Side-chain replacements in a nanobody against a Thelohanellus kitauei cystatin domain-containing protein

Target, a cystatin domain-containing protein from Thelohanellus kitauei: MLGGYGELHFLSEDEQRVFDDAVKIIKSSKSKMKKYSAYVPLLEHYAEVRVKVQIVAGRNYCFEITTTSEEIPQLFMKVFEGLPHNPQLKVKYLGTESDC

Starting nanobody, numbered sequentially along the chain: DVQLVESGGGLVQPGGSLRLSCAASGRTIDDDFMGWFRQAPGKEREFVVAIFGDIITNDAVSLEGRFTISRDNAKNTVYLQINSLRPEDTAVYYCASEEYLSFSALRRPNAYAYWGQGTLVTVSS

Predicted starting complex, target first:
């Protein structure tokens, strides 16, 4: 049914590609690097990542990253992926608050 | 909204060079995916090269070493340097931009929201 996130799960190959692409976008964008520089090392070297997916006109991914940092033990990254015929990928949130 | 205007096309001899420009207005393109595409008569539009930040993606099979993209953020402009021109490079060259794109989709014309009018490059034989 529309509106809810599915169950939290380990990343599929396709979901891993979405995660990796989102990280690459952050690292390659001047404005996003300025905003998220403290989190980037934790996205490059993390203990575990899982995801919830919400079906919309496309997909909203809520990645839950268990980090290697005692100060920031968990990060959340929200990504929108558009439908195949109009493929967009937008990093909507990266931070310490879960609201998935 | 962004508006893109290509320029620099023209008639050149084989072996010559051209530099195409894509000037953007309405919004800065610093954090956009910027791509160059071309369309020869009777053919489908094909990917040439794209840039996002400092990352350049090109079609290594057909274009290696002859097509160079660059960006001048102060002028809100991207460039395409075409060297060692061949008759098969004759095409209309298009600039395209998209704010929210993935690296896996950047070769696909339908992934780009904004397009210029194109500039014609003719390589005489």
């Amino acid at each position: 049914m529309l509106g809810g996130y599915g169950e939290l799960h380990f990343l599929s190959e396709d979901e891993q590609r979405v995660f990796d692409d989102a990280v690459k976008i952050i690292k390659s964008s001047k404005s996003k690097m300025k905003k998220y520089s403290a989190y980037v090392p934790l996205l490059e070297h993390y203990a575990e990542v899982r995801v919830k997916v919400q079906i919309v006109a496309g997909r909203n991914y809520c990645f839950e990253i268990t980090t290697t940092s005692e100060e920031i033990p968990q990060l959340f990254m929200k990504v929108f992926e558009g439908l195949p015929h109009n493929p967009q990928l937008k990093v909507k949130y990266l931070g310490t608050e879960s609201d998935c | 909204d962004v508006q893109l205007v290509e320029s620099g096309g023209g008639l050149v001899q084989p072996g010559g060079s051209l530099r195409l420009s894509c000037a953007a207005s309405g919004r800065t393109i610093d954090d956009d995916f910027m791509g160059w595409f071309r369309q020869a008569p009777g053919k489908e539009r094909e990917f040439v090269v794209a840039i996002f930040g400092d990352i350049i993606t090109n079609d290594a099979v057909s274009l290696e070493g002859r097509f160079t993209i660059s960006r001048d953020n102060a002028k809100n402009t991207v460039y395409l340097q075409i060297n060692s021109l061949r008759p098969e490079d004759t095409a209309v060259y298009y600039c395209a931009s998209e704010e929210y794109l993935s690296f896996s989709a950047l070769r696909r014309p339908n992934a780009y929201a904004y397009w210029g009018q194109g500039t014609l490059v003719t390589v005489s034989s």

The site on the target combines a helical region (Asp21, Lys24, Ile25 and Ser28 to Ser31) with a loop running into a strand (Pro84 to Lys90). The binder's CDR1 and CDR2 meet the former, and its CDR3 reaches both. All structures and binding outcomes here come from computation, and none from experiment. Each trial modifies the incumbent, the best design so far, and is compared with it.

Trial 1 combines p.Tyr100Asp, p.Ser102Gly and p.Arg107Lys in CDR3. Tyr100 rests on the target's Gln88 and Lys90 and shares a backbone hydrogen bond with Leu89; Ser102 touches that leucine, and Arg107 has no steady partner. The variant comes out far behind in the prediction, with no reliable binding pose. A smaller side chain at 100 and a more flexible backbone at 102 may together loosen the loop.

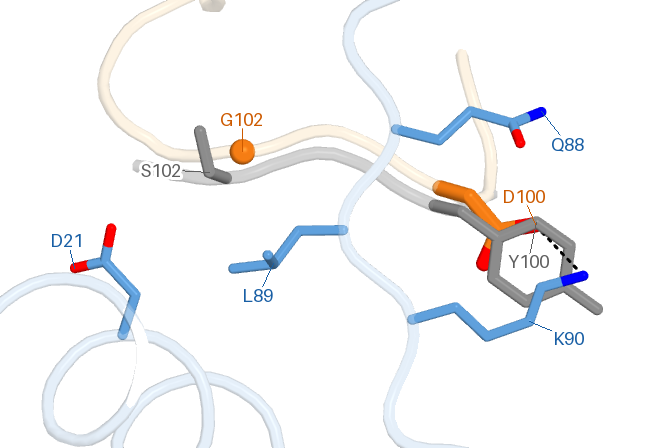
Replacements p.Tyr100Asp and p.Ser102Gly near target Gln88, Leu89 and Lys90, with old side chains gray, new ones orange and target residues blue. Here and below, any dashes link polar atoms that lie close in one sampled model; the text counts only contacts that most of the models share.

In trial 2, p.Leu101Phe and p.Asn110Ser alter peripheral CDR3 residues. Leu101 grazes the target's Ile25, Pro87 and Leu89, and Asn110 its Pro84, His85 and Pro87. The pair is predicted to destabilize the complex severely. No dependable pose emerges; perhaps the rigid ring fits poorly where leucine sat.

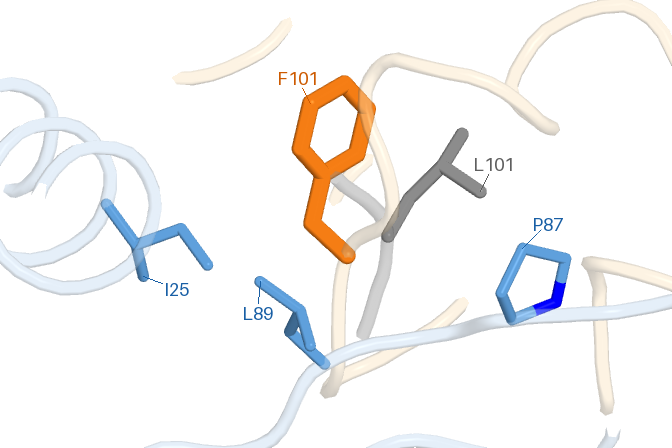
Replacement p.Leu101Phe with target Ile25, Pro87 and Leu89.

Trial 3 changes CDR2 through p.Phe52Ile and p.Ile55Trp. Phe52 lies against the target's Ile25 and Ser28, and Ile55 against Lys24. Binding is predicted to diminish sharply, and the binder's placement becomes uncertain. Both new residues are hydrophobic, which suggests that this helix also demands the right shape.

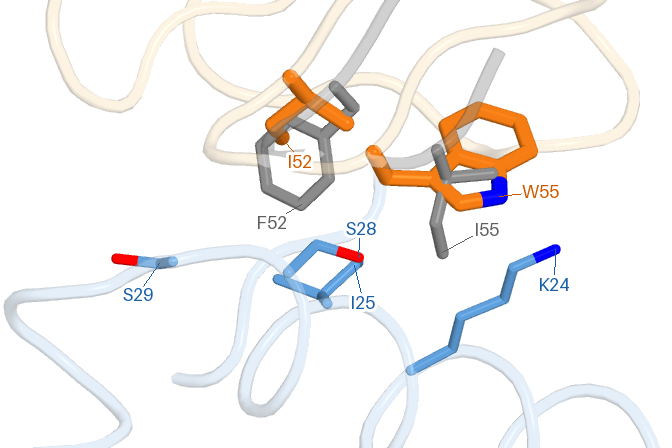
Replacements p.Phe52Ile and p.Ile55Trp with target Lys24, Ile25 and Ser28.

Trial 4 pairs p.Arg108Lys with p.Asn110Tyr. Arg108 hydrogen-bonds to the backbone of the target's Pro84 and leans on Pro87, while Asn110 only brushes that loop. This design comes out ahead in the prediction and becomes the incumbent, carrying both replacements forward. Lys108 has no steady contact, but Tyr110 settles against the target's His85 and Pro87, and the binder's Asp31 gains packing with target Ser29. Aromatic rings pack well on histidine and proline, which could outweigh the lost hydrogen bond, although neither replacement is tested alone.

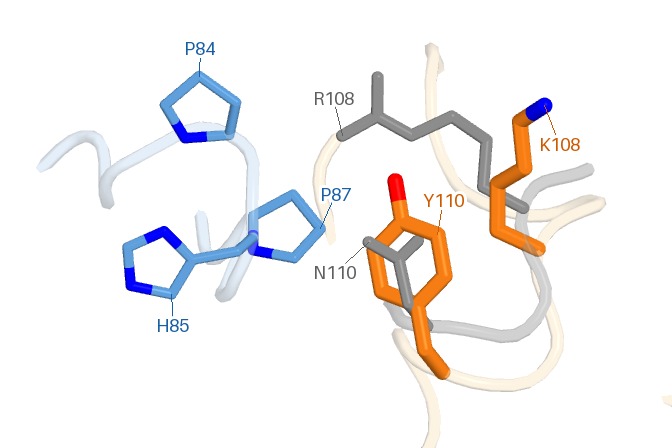
Replacements p.Asn110Tyr and p.Arg108Lys with target Pro84, His85 and Pro87.

Trial 5 introduces p.Asp31Glu, p.Leu101His and p.Tyr110Gly. Asp31, in CDR1, hydrogen-bonds to the target's Ser29 and Ser31 and to the backbone of Lys30 and Ser31. Leu101 lightly touches Ile25 and Pro87 to Leu89, and Tyr110 covers His85 and Pro87. The prediction puts the variant far behind, without a credible pose. Glutamate keeps the charge but may overreach the hydrogen-bond donors, while glycine removes the ring altogether.

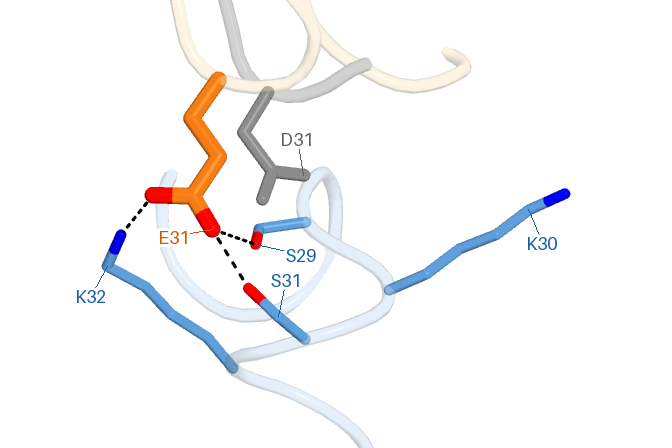
Replacement p.Asp31Glu with target Ser29, Lys30 and Ser31.

Trial 6 consists of p.Asp31Gln, p.Gly53Ser and p.Tyr110Leu, affecting the same CDR1 hydrogen bonds, a CDR2 glycine that skims the target's Ser28, and the ring on His85 and Pro87. These are predicted to destabilize the complex greatly. The pose is unresolved, but a neutral amide may be a poorer acceptor than aspartate, and leucine offers no flat face.

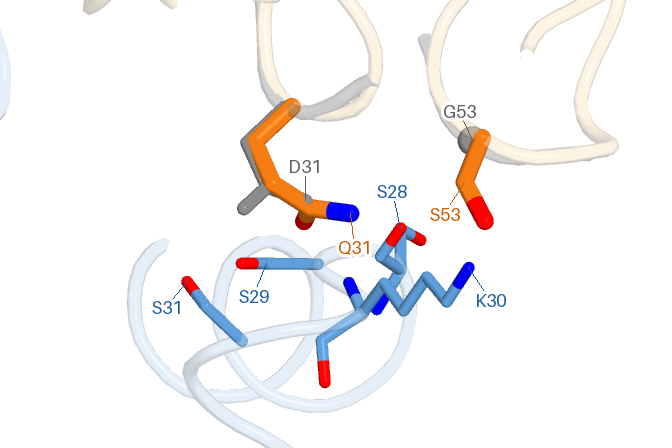
Replacements p.Asp31Gln and p.Gly53Ser, overlaid on the incumbent's pose, with target Ser28 to Ser31.

Trial 7 brings together p.Phe33Leu, p.Tyr100Asp and p.Leu101Ile. Phe33, in CDR1, has no consistent contact; Tyr100 lies on the target's Gln88 and Lys90, with Leu101 at the margin. A large loss of binding is predicted, and no convincing pose remains. Changes at 33 and 101 might disturb the binder's own loop packing, though the contacts cannot establish this.

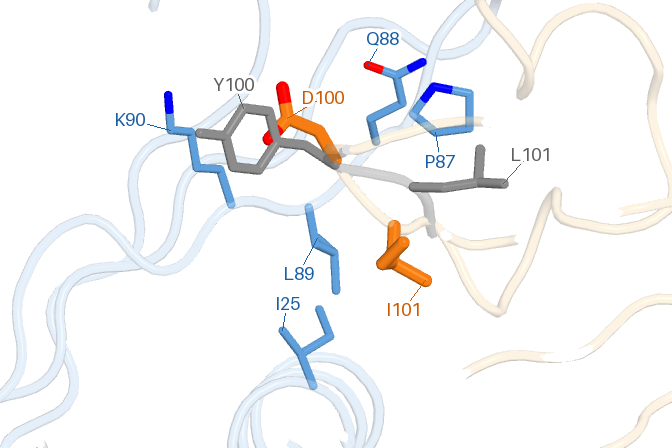
Replacements p.Tyr100Asp and p.Leu101Ile with target Ile25 and Pro87 to Lys90.

Trial 8 applies p.Asp31Thr, p.Ser102Tyr and p.Phe103Arg. Asp31 holds the target's Ser29 to Ser31, Ser102 now touches Pro87 and shares a backbone hydrogen bond with it, and Phe103 rests on Asp21, Lys24 and Ile25. The design falls far behind in the prediction and cannot be placed with confidence. Tyrosine may crowd the loop, and arginine, though complementary to target Asp21, would bring positive charge near Lys24.

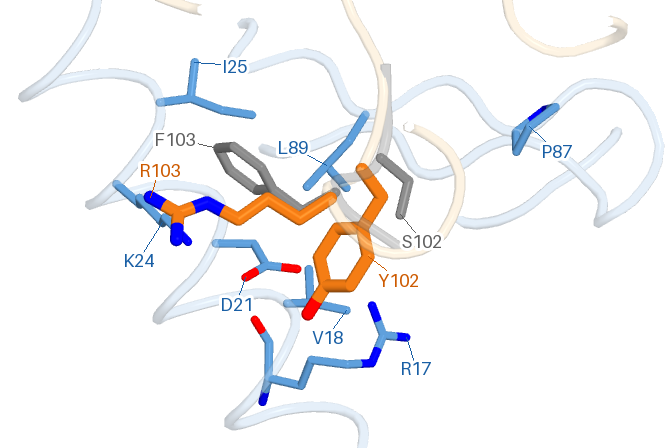
Replacements p.Ser102Tyr and p.Phe103Arg, overlaid on the incumbent's pose, with target Asp21, Lys24, Ile25 and Pro87.

Trial 9 makes p.Tyr100Asp and p.Ser102Gly, where tyrosine meets the target's Gln88 and Lys90 and serine meets Pro87. Predicted binding diminishes steeply, again with no trustworthy pose. The pair is thus unfavorable even without p.Arg107Lys, possibly because CDR3 becomes too mobile.

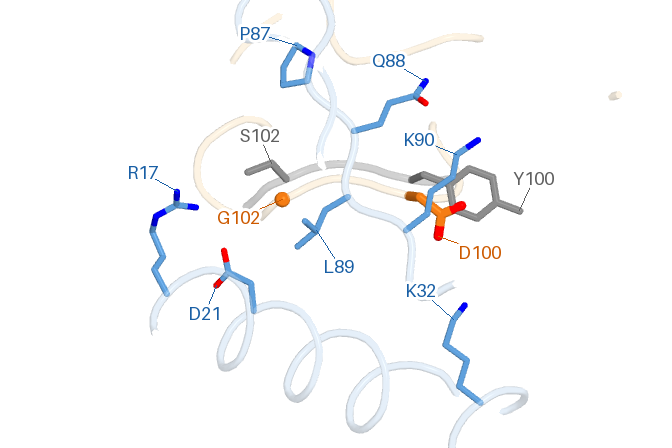
Replacements p.Tyr100Asp and p.Ser102Gly with target Pro87 to Lys90.

Trial 10 couples p.Glu98Ser with p.Tyr100Asp in CDR3. Glu98 just reaches the target's Gln88, while Tyr100 packs there and on Lys90. The complex is predicted to be strongly destabilized. Ser98 has no steady partner, yet Asp100 retains both of the tyrosine's partners. So small a change in contacts does not explain the result.

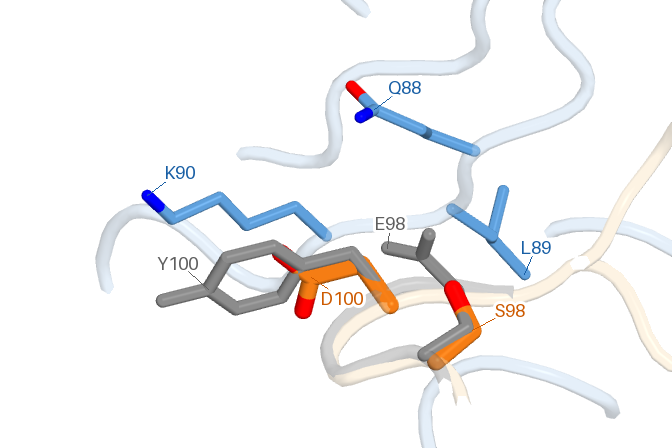
Replacements p.Tyr100Asp and p.Glu98Ser with target Gln88, Leu89 and Lys90.

In trial 11, p.Asp31Ile and p.Phe103Tyr alter the residues facing the target's Ser29 to Ser31 and its Asp21, Lys24 and Ile25, respectively. The variant trails far behind in the prediction and lacks a well-defined pose. An isoleucine side chain cannot accept hydrogen bonds, a plausible cause, although the added hydroxyl at 103 may contribute.

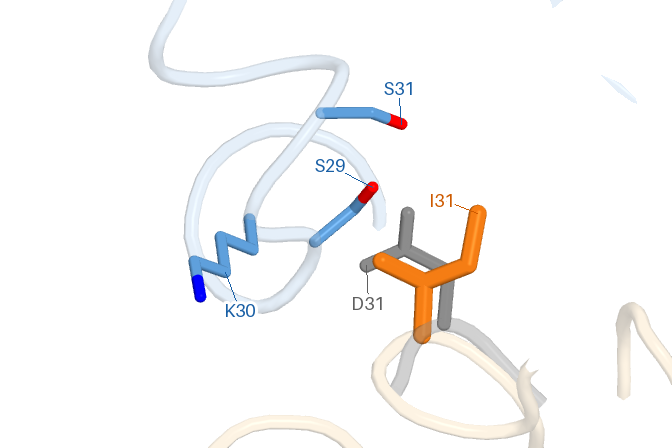
Replacement p.Asp31Ile, overlaid on the incumbent's pose, with target Ser29, Lys30 and Ser31.

Trial 12 comprises p.Gly53Leu, p.Leu101Gly and p.Tyr110Lys. Gly53 sits by the target's Ser28, Leu101 grazes Ile25 and Pro87 to Leu89, and Tyr110 lies on His85 and Pro87. The set is predicted to diminish binding greatly, leaving the pose in doubt. It plausibly adds bulk where room is scarce while stripping packing from CDR3.

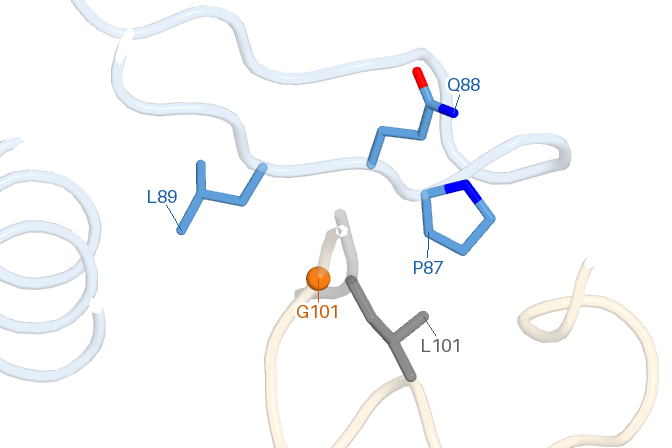
Replacement p.Leu101Gly, overlaid on the incumbent's pose, with target Pro87, Gln88 and Leu89.

Trial 13 joins p.Ile55Tyr, p.Leu101Pro and p.Ala111Val. Ile55 contacts the target's Lys24, Ala111 its Pro87, and Leu101 remains peripheral. Marked destabilization is predicted, and no firm pose is found. Proline could distort the CDR3 backbone, and either larger residue could crowd its partner.

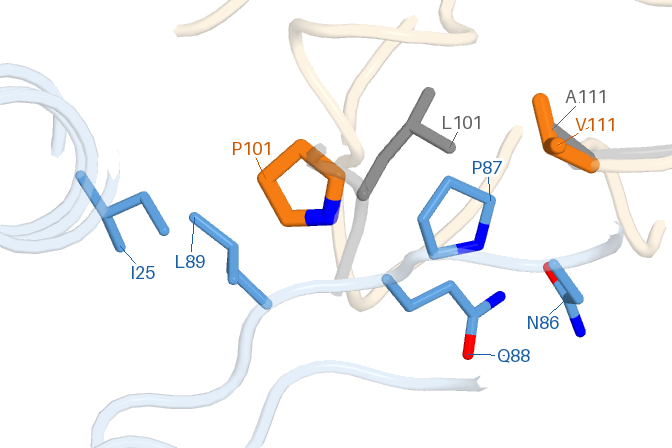
Replacements p.Leu101Pro and p.Ala111Val with target Ile25 and Asn86 to Leu89.

Trial 14 makes p.Arg107Lys, p.Pro109Ala and p.Tyr110Asn. Of the old residues, only Tyr110 steadily touches the target, at His85 and Pro87. The design comes out behind in the prediction. Positions 107 and 109 still lack steady contacts, while Asn110 hydrogen-bonds to the backbone of His85. The binder's Tyr100, Ser102 and Ser104 gain contacts with target Leu89, Leu89 and Asp21, respectively, but Ser102 loses its bond to Pro87, and Asp31 loses its Ser29 packing and Lys30 backbone bond. This fits a preference for aromatic packing at 110, though removing Pro109 may also relax the loop.

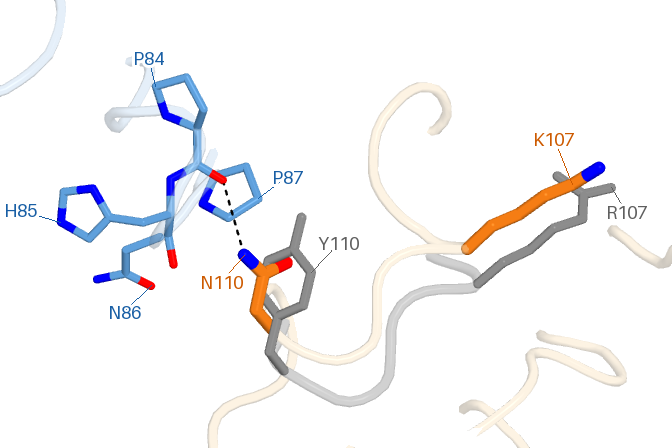
Replacements p.Tyr110Asn and p.Arg107Lys with target Pro84 to Pro87.

Trial 15 introduces p.Ile55Lys and p.Leu101Arg at residues that touch the target's Lys24 and skim its Ile25 and Pro87 to Leu89, respectively. Binding is predicted to diminish drastically, with no reliable pose. Lys55 may be repelled by target Lys24, and Arg101 would put a charge among largely nonpolar neighbors.

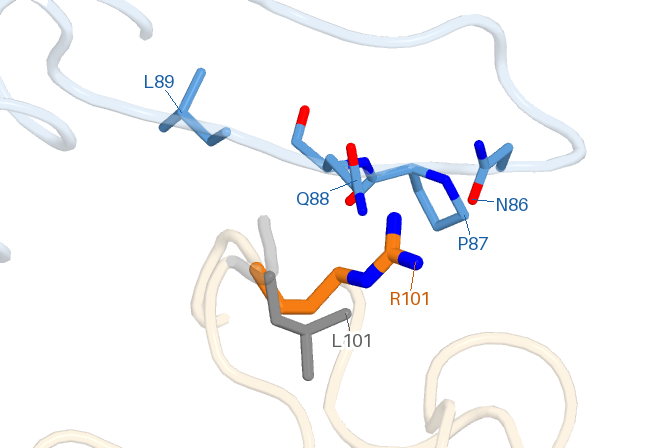
Replacement p.Leu101Arg, overlaid on the incumbent's pose, with target Asn86 to Leu89.

Trial 16 combines p.Tyr100Asp, p.Arg107Lys and p.Ala113Lys in CDR3. Tyr100 rests on the target's Gln88 and Lys90; the other residues have no steady partners. The combination is predicted to boost binding, and all three replacements pass into the new incumbent. Asp100 packs against Lys90 alone, the new lysines make no lasting contact, and the binder's Asp31 gains packing with target Lys30. Charge complementarity with Lys90 may help, but Asp100 also appears in much poorer variants, so any benefit seems to depend on the surrounding sequence.

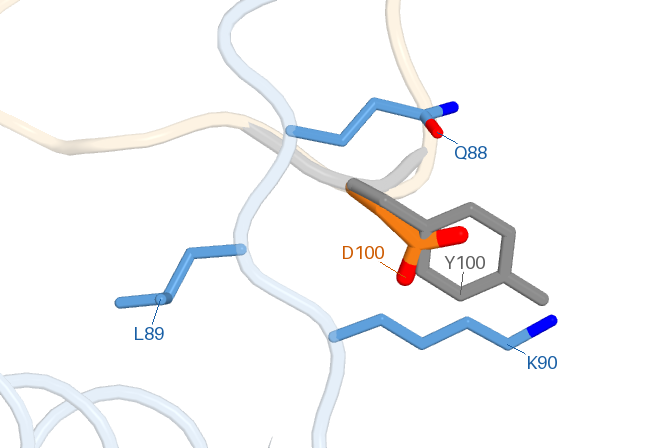
Replacement p.Tyr100Asp with target Gln88, Leu89 and Lys90.

Trial 17 pairs p.Phe52Leu with p.Glu98Tyr. Phe52 covers the target's Ile25 and Ser28, whereas Glu98 only brushes Gln88. The prediction places this variant far behind. Tyr98 packs and hydrogen-bonds with Gln88, and the binder's Asp30 and Asp100 gain contacts with target Lys30 and Leu89, respectively. However, Leu52 loses Ile25, and Asp31 loses its packing on Ser29 and Lys30 and its Lys30 backbone bond. The added contacts apparently cannot offset a looser hold on the helical region.

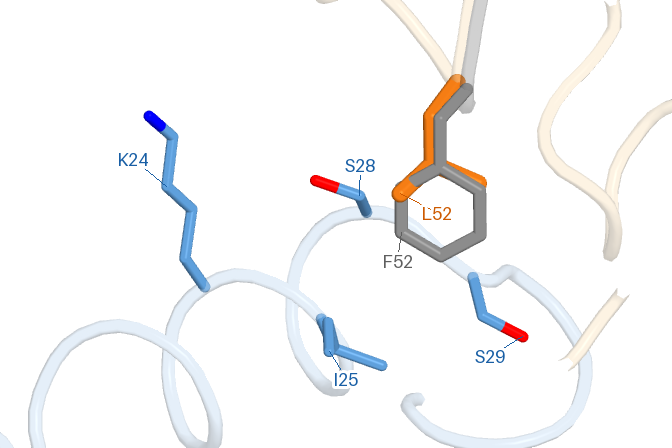
Replacement p.Phe52Leu with target Lys24, Ile25, Ser28 and Ser29.

Trial 18 applies p.Ile55Val, p.Ser102Gly and p.Phe103His. Ile55 meets the target's Lys24, Ser102 its Pro87, and Phe103 its Asp21, Lys24 and Ile25. These replacements are predicted to destabilize the complex heavily, and the pose is indeterminate. Each shrinks a contacting side chain, probably reducing buried surface.

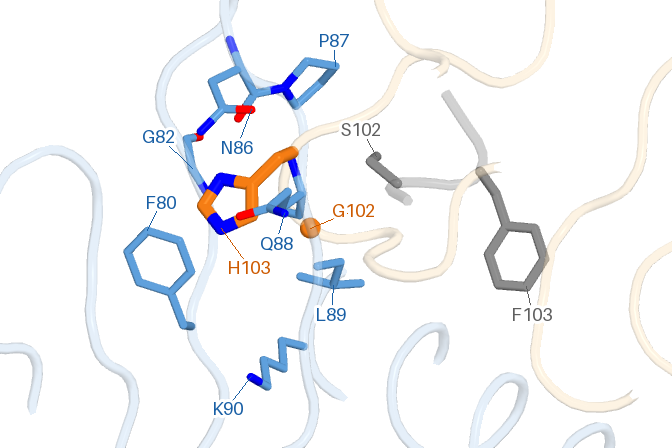
Replacements p.Ser102Gly and p.Phe103His, overlaid on the incumbent's pose, with target Asn86 to Lys90.

The best design overall is that of trial 16, carrying p.Tyr100Asp, p.Arg107Lys, p.Arg108Lys, p.Asn110Tyr and p.Ala113Lys. It comes out far ahead of the starting nanobody in the prediction, with a confidently modelled interface.

Final sequence: DVQLVESGGGLVQPGGSLRLSCAASGRTIDDDFMGWFRQAPGKEREFVVAIFGDIITNDAVSLEGRFTISRDNAKNTVYLQINSLRPEDTAVYYCASEEDLSFSALKKPYAYKYWGQGTLVTVSS

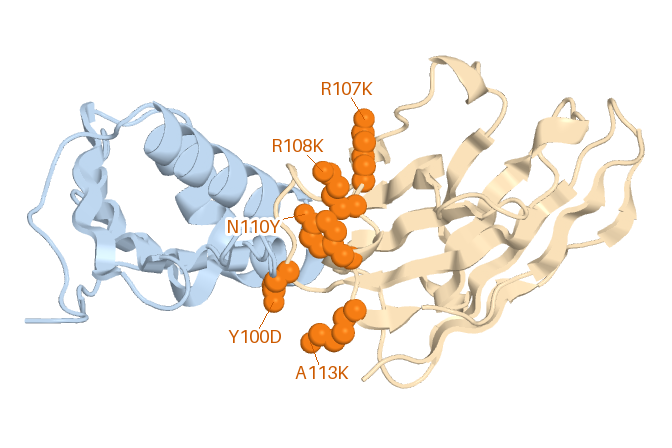
The final complex, with the target pale blue, the binder pale orange and side chains that differ from the start as orange spheres.

The predictions favor a binder that grips both parts of the site, although grouped replacements make each single preference an inference. At the target's Ser29 to Ser31, they favor a short carboxylate, binder Asp31, with the neighboring Asp30 forming a salt bridge to target Lys30. Across the helix from Asp21 to Ser28, they favor the hydrophobic Phe52, Ile55 and Phe103 of the binder. Around the target's His85 and Pro87, they favor an aromatic Tyr110 beside the small Ser102, Ala105 and Ala111. Binder Asp100 suits target Lys90 only in the combination that includes Lys107 and Lys113.

The predictions disfavor lengthening or neutralizing binder Asp31, exchanging the phenylalanines at 52 and 103, placing positive charge opposite target Lys24, and putting glycine at 102. They also argue for retaining the binder's Gly53, Glu98 and Leu101: despite their faint contacts, every variant that replaces one of them falls far behind.